Design review of a nanobody against HypA

The nanobody covered a largely hydrophobic helix on HypA, the loop and short strand that followed it, and part of the helix near the N-terminus. HypA is a hydrogenase maturation factor, here from Euryarchaeota.

Target sequence: MHESGIAYDIYATAKRAAEDNGAVLVKAIHVDVGSMAMVNPEQVEFMFGTFIAEDEIFKGTKLVFNTVLPLAECACGYKGPEIFVCPNCGKLPHMVQGKEILVTNIEIETGEDEENPAAESPADETN

Starting nanobody: EVQLVESGGGLVQPGGSLTLSCAASGFTFSTSTMAWYRQAPGKKRELVAGIRTNGLTFYMDSVKGRFTISRDNAKNSVYLQMNSLRAEDTAVYYCARLRPRPGSSGFEVDSWGQGTLVTVSS

Predicted starting complex, target first:
């Protein structure tokens, strides 16, 4: 199942970034998923969750998916999400984005410089 | 109450094969995610492979294509078929039950077996 490879890649990417930045915890990982990637985000999240089960830096980590529309371009000057028929000229556009799976942000906590900006305010009582 | 009992470990030559078994009791096996972990001498315990309640499998890259995890819900058992074994596969292999960690995307191991030693040596 290629979702396990994707989940491992997310894990490995976040692990490397966290280590490079001296993180003691990874709070969240934001992942853009192209709508044409043919990927089940729920299954990716499940497999990611099993990979991190014994890794203390990922204790409590949330994996956050954002679905991204494709971007296609046509010689007529069209740029937009239509990938099958150009709405301007009717020809087949060239898809330039839409199959990507990208870690776009990793929220971390470091032991020395990370403030919890919501932890000191009364409004941060969500858990 | 929860018991996970591994068997099938032993000494094997490089390129050889072994089948590990894990017999489970004391919980509803068919609704549990099961996994195999291993710990080589001087190293941290690492995930090897896992299997969901629906039978979908996942593997670490180092074993993909060589190892196959499977389950038999009627026998409350999970298996690890290990082929093309290498010296680097030498480790104690542990059966584990995974439980979702509330409020996160992660799992935690809530139950471990005792482990079974696999030694790959000429």
């Amino acid at each position: 199942m290629h979702e396990s490879g994707i989940a491992y890649d997310i894990y490995a990417t976040a692990k490397r970034a966290a280590e490079d930045n001296g993180a003691v915890l990874v709070k969240a990982i934001h992942v853009d998923v192209g709508s044409m990637a043919m990927v089940n985000p729920e299954q990716v999240e499940f497999m990611f969750g099993t990979f991190i089960a014994e890794d203390e830096i990922f204790k409590g980590t949330k994996l956050v998916f954002n679905t991204v529309l494709p971007l296609a371009e046509c010689a007529c000057g069209y740029k937009g999400p239509e990938i099958f028929v150009c709405p301007n000229c009717g020809k087949l556009p060239h898809m330039v984005q839409g199959k990507e799976i990208l870690v776009t942000n990793i929220e971390i906590e470091t032991g020395e410089d990370e403030e919890n900006p919501a932890a000191e305010s009364p409004a941060d009582e969500t858990n | 109450e929860v018991q996970l009992v591994e068997s099938g470990g032993g000494l094997v030559q490089p390129g050889g094969s072994l089948t590990l078994s894990c017999a489970a009791s004391g919980f509803t096996f068919s609704t549990s995610t099961m996994a195999w972990y291993r710990q080589a001498p001087g190293k941290k315990r690492e995930l090897v492979a896992g299997i969901r309640t629906n039978g979908l499998t996942f593997y670490m890259d180092s074993v993909k294509g060589r190892f196959t995890i499977s389950r038999d819900n009627a026998k409350n058992s999970v298996y690890l078929q290990m082929n093309s074994l290498r010296a680097e596969d030498t480790a104690v292999y542990y059966c584990a039950r995974l439980r979702p960690r509330p409020g996160s995307s992660g799992f935690e191991v809530d139950s471990w077996g005792q482990g079974t030693l696999v030694t790959v040596s000429s």

Residues were numbered sequentially along each chain, not by an antibody scheme. All structures and binding outcomes were computational estimates, and none was measured.

At the start, the binder's CDR2 and nearby framework lay against target Phe46, Met47, Thr50 and Phe51. CDR3 reached across the same helix to the target stretch from Lys59 to Leu63. Each design was made from, and compared with, the best one so far, called the working design.

Design 1. Leu56Ser with Tyr59Met was predicted to be strongly unfavorable for binding HypA. Binder Leu56 and Tyr59, both in CDR2, had only grazed target Gln43 and Phe51, respectively. The variant had no reliable pose, and such light contacts did not explain so large a loss.

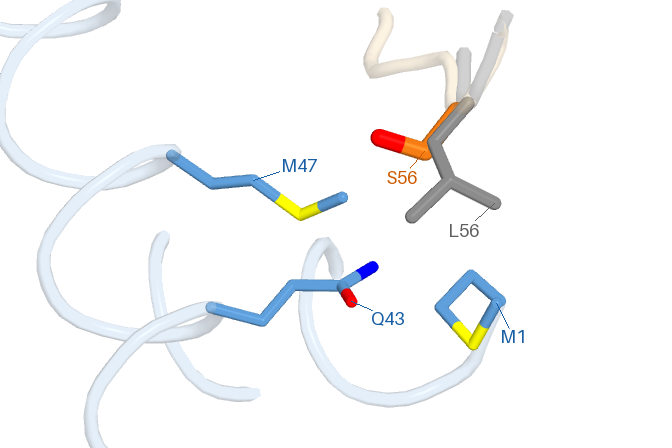
Leu56Ser laid onto the earlier pose near target Met1, Gln43 and Met47, with the old side chain gray, the new one orange and target residues blue. Dashes in these pictures mark polar contacts in a single prediction; the text goes by what most predictions agree on, which may be fewer bonds.

Design 2. Here Arg52Leu was examined, and predicted binding was greatly diminished. Binder Arg52, in CDR2, had rested against target Phe46, whereas the leucine variant could not be placed with confidence. In these surroundings, the shorter side chain may have been unable to replace arginine against the ring.

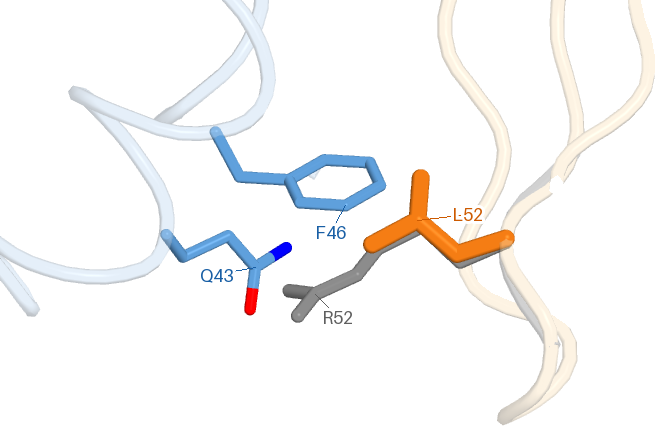
Arg52Leu laid onto the earlier pose, beside target Gln43 and Phe46.

Design 3. Against the working design, the Phe58Leu and Arg101Ser variant roughly tied on predicted affinity. Binder Leu58 kept the phenylalanine's contacts with target Met47 and Thr50 and added Phe46 and Phe51. In CDR3, Ser101 gave up both the packing and the like-charge proximity that arginine had with target Lys59. Gains and losses may have cancelled, and neither substitution was kept.

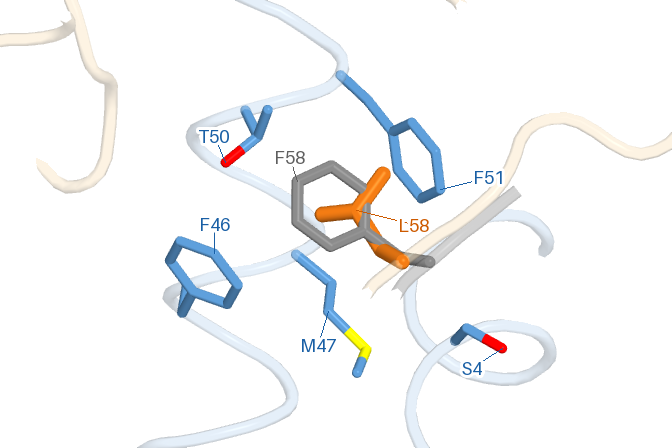
Phe58Leu among target Phe46, Met47, Thr50 and Phe51.

Design 4. When Thr33Asn and Gly106Ser were put into the binder, predicted affinity fell. Thr33 in CDR1 had brushed target Phe46, and Gly106 in CDR3 had sat lightly against target Gly49, Ile52 and Thr61. No dependable pose emerged. Serine may have crowded the loop, though its effect could not be separated from that of the asparagine.

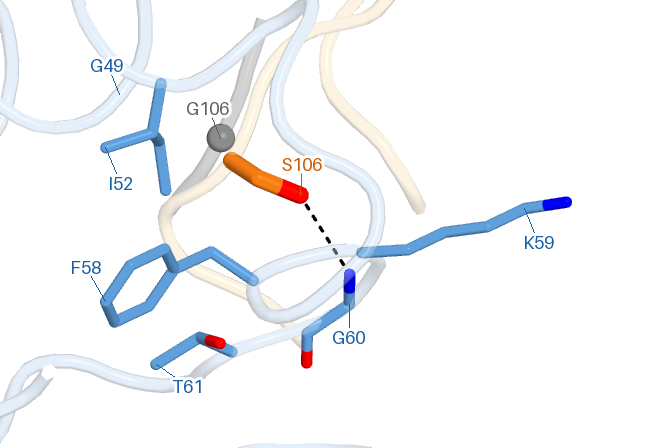
Gly106Ser near target Gly49, Ile52 and Thr61.

Design 5. The Arg99Ser and Phe107Tyr substitutions helped predicted binding, and both entered the working design. Binder position 99 made no steady target contact before or after. Tyr107, also in CDR3, preserved the packing against target Phe46, Gly49 and Thr50 and the backbone hydrogen bond with Gly49. Elsewhere, binder Arg52 gained a salt bridge to target Glu42. The benefit may therefore have been indirect, and neither substitution could be credited alone.

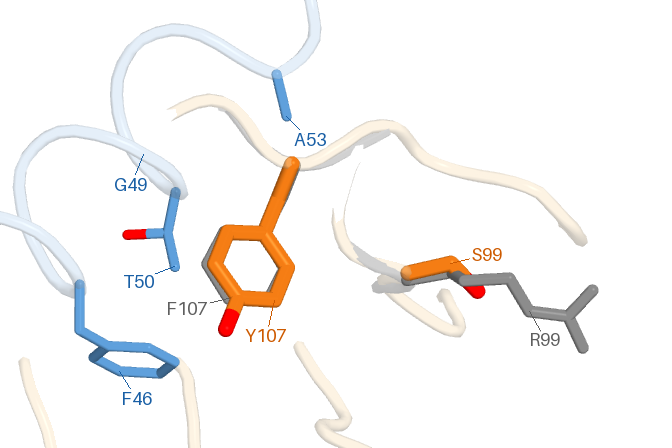
Phe107Tyr and Arg99Ser, with target Phe46, Gly49, Thr50 and Ala53.

Design 6. Arg52Leu, made on the new working design, was computed to be strongly unfavorable. Arginine had paired with target Glu42 and leaned on Phe46, and the variant had no trustworthy pose. Leucine could not form the salt bridge, but that was unlikely to be the whole reason, since design 2 had no such bridge to lose.

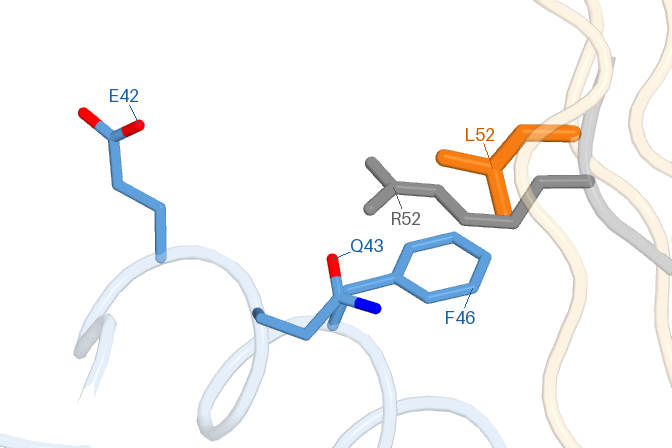
Arg52Leu beside target Glu42, Gln43 and Phe46.

Design 7. Here Arg52Lys and Ser104Arg were examined, and modelled binding was much diminished. Binder Arg52 had engaged target Glu42 and Phe46, while Ser104 in CDR3 had lain against target Gly60. The complex could no longer be modelled reliably. Lysine kept the charge but lacked arginine's flat end group, and a long side chain at 104 may have crowded the target loop; either could have been responsible.

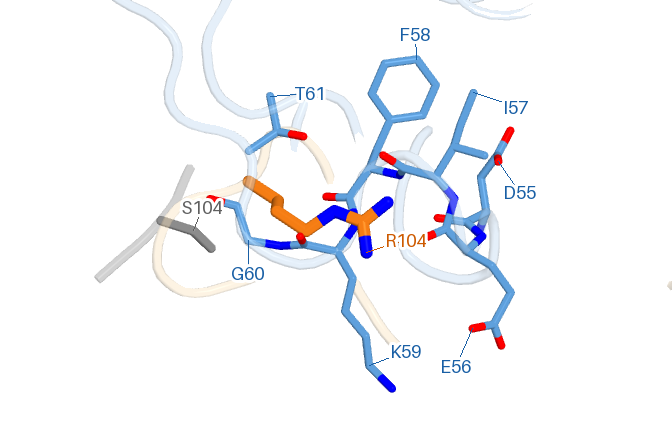
Ser104Arg laid onto the earlier pose, along the target stretch from Asp55 to Thr61.

Design 8. Against the working design, the Arg52Leu and Arg101Ser variant lost heavily on predicted affinity. Binder Arg52 had contacted target Glu42 and Phe46, and Arg101 had touched target Lys59. No convincing placement remained. Arg52Leu alone had already caused a large loss in this background, so little was learned about the serine.

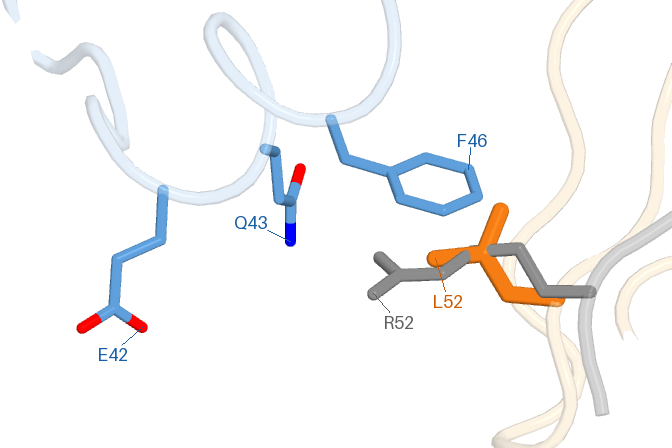
Arg52Leu with target Glu42, Gln43 and Phe46.

Design 9. When Thr33Ile and Ser105Ile were introduced, expected affinity fell sharply. Binder Thr33 had packed against target Phe46. Ser105 in CDR3 had nestled among target Glu45, Phe48, Lys62 and Leu63, hydrogen bonding to Glu45 and to the backbones of Thr61 and Leu63. The variant's pose was uncertain, but a branched side chain without a hydroxyl plausibly suited that tight, polar site poorly. Ile33 may also have contributed.

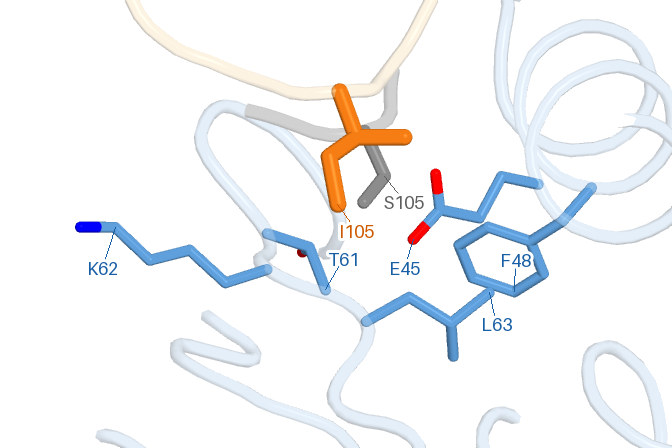
Ser105Ile among target Glu45, Phe48, Thr61, Lys62 and Leu63.

Design 10. The Gly50Ala and Phe58Gly substitutions in CDR2 helped predicted binding and were carried forward. Binder Ala50 reached target Phe46, where glycine had made no steady contact. Gly58 only skimmed the helix, giving up the ring's packing against target Phe46, Met47 and Thr50. In the framework, Tyr37 gained a hydrogen bond to the backbone of target Thr50, and Arg45 a salt bridge to target Glu54. Redistributing bulk may have let the binder settle differently, although neither substitution was tested alone.

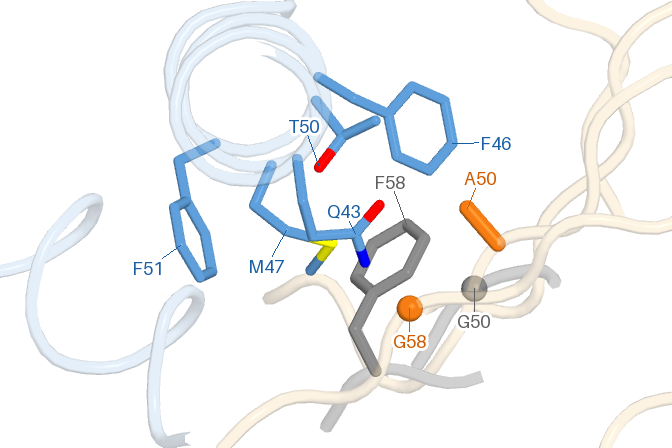
Phe58Gly and Gly50Ala facing target Gln43, Phe46, Met47, Thr50 and Phe51.

Design 11. Ser105Val with Gly106Trp was strongly unfavorable in the prediction. Binder Ser105 had held its hydrogen bonds to target Glu45, Thr61 and Leu63, with Gly106 just touching target Gly49, Ile52 and Thr61. No credible pose was found. Losing the hydroxyl, adding a large ring so near the target, or both probably disturbed this part of CDR3.

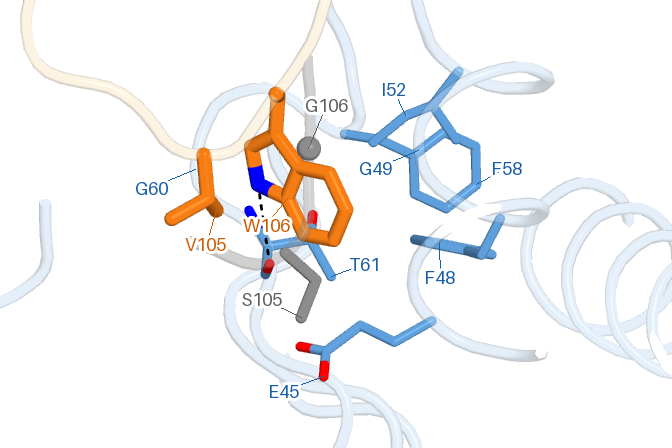
Gly106Trp and Ser105Val near target Glu45, Phe48, Gly49, Ile52 and Thr61.

Design 12. Here Val109Ile was examined, and predicted binding was essentially unaffected. The CDR3 valine had scarcely reached target Ala53, whereas isoleucine packed against Ala53 and Glu54. Extra contact with this loop apparently added little, and valine was retained.

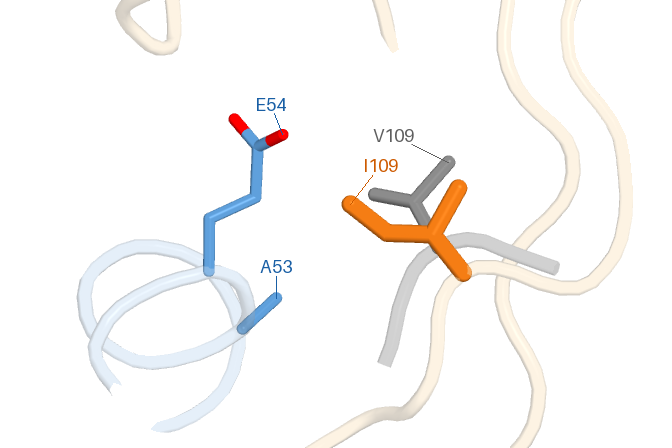
Val109Ile beside target Ala53 and Glu54.

Design 13. Against the working design, the Arg52Leu variant won on predicted affinity and was adopted. Binder Leu52 gave up the salt bridge to target Glu42 but packed against both Phe46 and Met47. Binder Asn54 gained a hydrogen bond to target Gln43 and Leu56 reached Met47, while the framework hydrogen bond and salt bridge gained in design 10 were lost. Only Ala50 and Gly58 distinguished this variant from design 6, so that pair had changed what position 52 favored. Removing the ring at 58 may have given leucine access to the hydrophobic face of the helix.

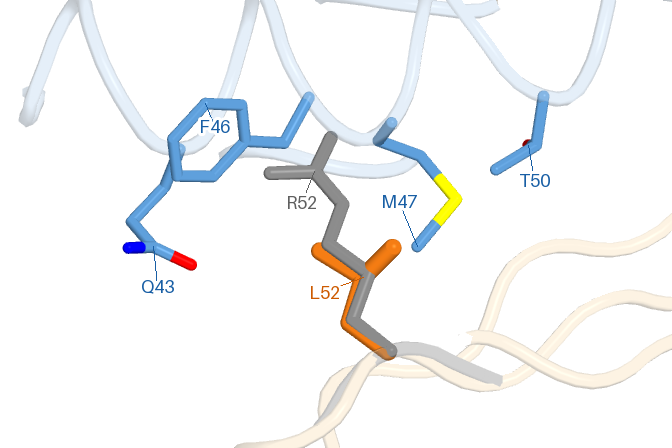
Arg52Leu, with the old binder laid onto the new pose, near target Gln43, Phe46, Met47 and Thr50.

Design 14. When Ser105Asn was put into the binder, computed affinity fell steeply. Asn105 kept the hydrogen bonds to the backbones of target Thr61 and Leu63, but lost the bond to Glu45 and the packing against Glu45, Phe48 and Lys62. This single substitution suggested that polarity was not enough, and that serine's small size and hydroxyl placement mattered.

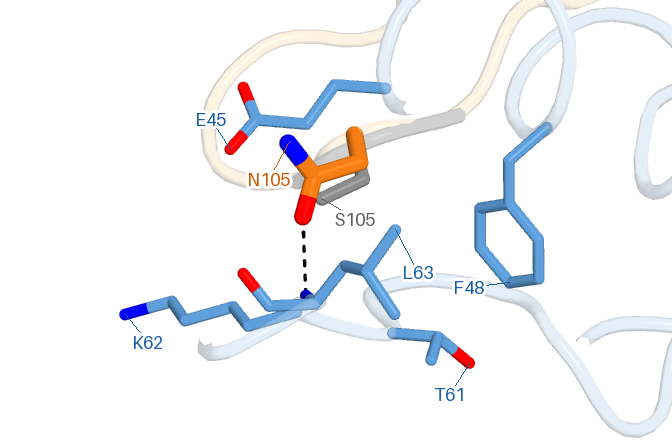
Ser105Asn with target Glu45, Phe48, Thr61, Lys62 and Leu63.

Design 15. The Glu108Asp substitution badly hurt predicted binding. Glu108 in CDR3 had only grazed target Ala53 and Glu54, and the shorter aspartate made no steady contact. That local change did not explain the size of the loss. However, binder Leu52 and Leu56 also left target Met47, and Asn54 lost its bond to target Gln43, suggesting a wider shift.

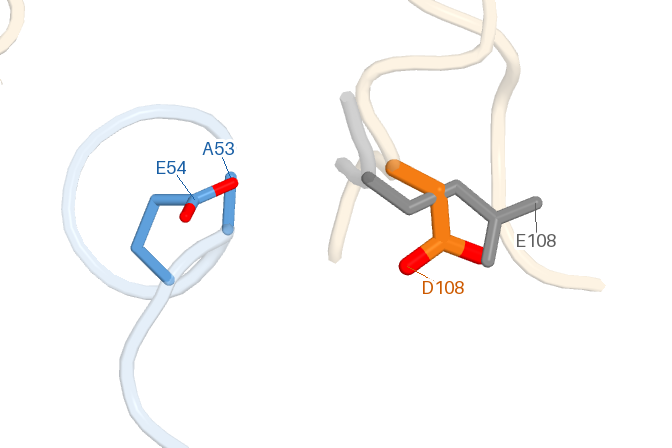
Glu108Asp near target Ala53 and Glu54.

Design 16. Thr33Tyr with Gly58Tyr was predicted to be highly unfavorable. Binder Thr33 had lightly touched target Thr50, and Gly58 had skimmed target Ser4, Met47 and Phe51. The variant could not be placed reliably. One or both rings may have been too large for the way the binder now sat on the helix.

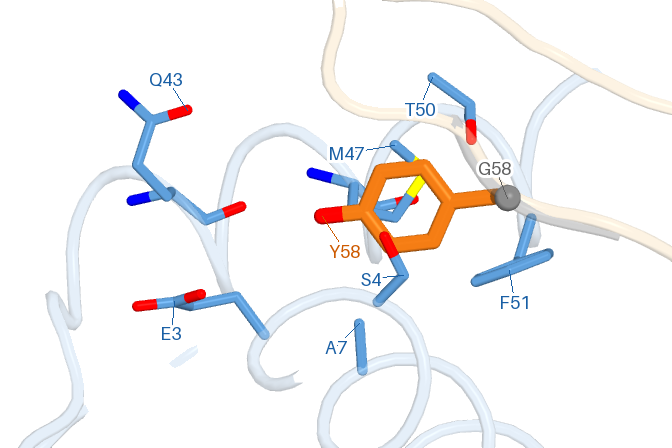
Gly58Tyr laid onto the earlier pose, near target Ser4, Met47, Thr50 and Phe51.

Design 17. Here Ala50Lys and Arg101Tyr were examined, and expected binding was severely diminished. Binder Ala50 had rested on target Thr50, and Arg101 on target Lys59. Forcing a long, charged lysine into alanine's space was a plausible cause, but with two substitutions and no dependable pose it remained an inference.

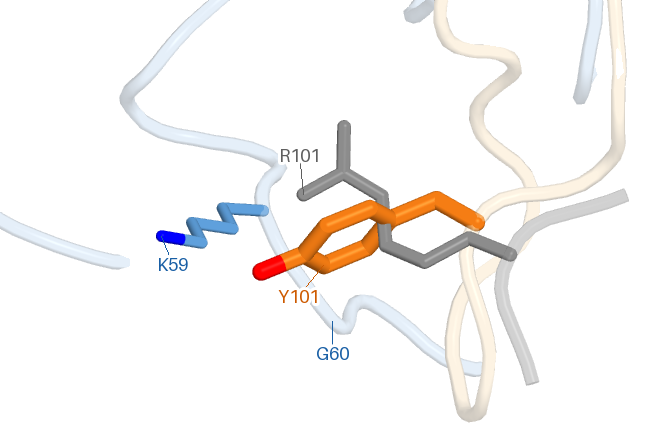
Arg101Tyr laid onto the earlier pose, beside target Lys59 and Gly60.

Design 18. Against the working design, the Leu56Asn and Arg101Glu variant lost by a wide margin on predicted affinity. Binder Leu56 had packed against target Met1 and Met47, and Arg101 had lain close to the like-charged target Lys59. The new pose was unresolved. Glutamate might in principle have paired with the lysine, but any such benefit did not rescue a variant that also put a polar group beside two methionines.

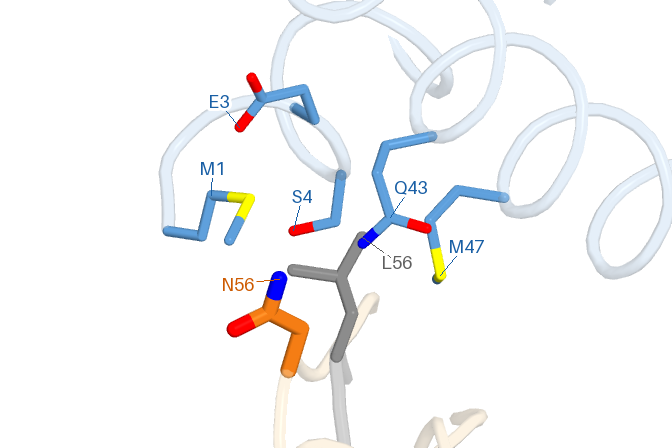
Leu56Asn near target Met1, Ser4, Gln43 and Met47.

Design 13 was the best overall, carrying Gly50Ala, Arg52Leu, Phe58Gly, Arg99Ser and Phe107Tyr. Its predicted binding was far better than that of the starting nanobody, and its interface was modelled with moderate confidence.

Final nanobody: EVQLVESGGGLVQPGGSLTLSCAASGFTFSTSTMAWYRQAPGKKRELVAAILTNGLTGYMDSVKGRFTISRDNAKNSVYLQMNSLRAEDTAVYYCARLSPRPGSSGYEVDSWGQGTLVTVSS

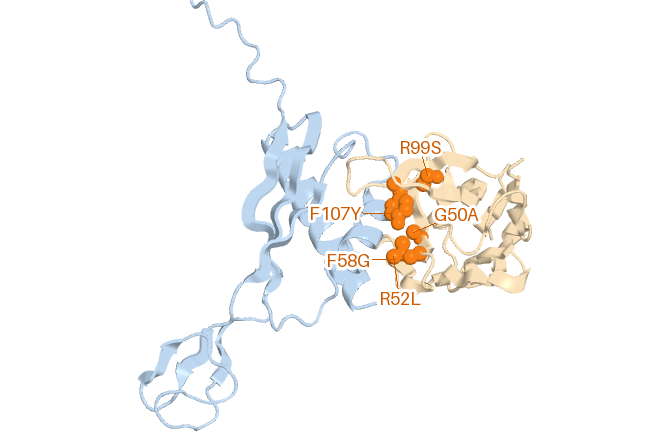
The final complex, with the target pale blue, the binder pale orange and the side chains that differed from the start as orange spheres.

The predictions favored compact hydrophobic coverage of target Phe46, Met47, Thr50 and Phe51. Binder Leu47, Ala50, Leu52, Leu56 and Leu98 supplied it, together with an aromatic ring at 107 whose backbone bonded to target Gly49. Leucine at 52 was favored only alongside Ala50 and Gly58; without that pair, arginine did far better. The clearest polar preference was for serine at binder position 105, bonded to target Glu45 and the backbones of Thr61 and Leu63. Around the edge, binder Asn54 met target Gln43, Met60 and Asp61 met target Tyr8, and Tyr37, Val109 and Trp112 met target Glu54, though most of these positions were never varied.

The predictions disfavored replacing binder Ser105 or shortening Glu108. On the weaker evidence of paired substitutions, they also argued against larger side chains at 33, 104 and 106, polar ones at 56, lysine at 50, and restoring a ring at 58 once Leu52 was in place.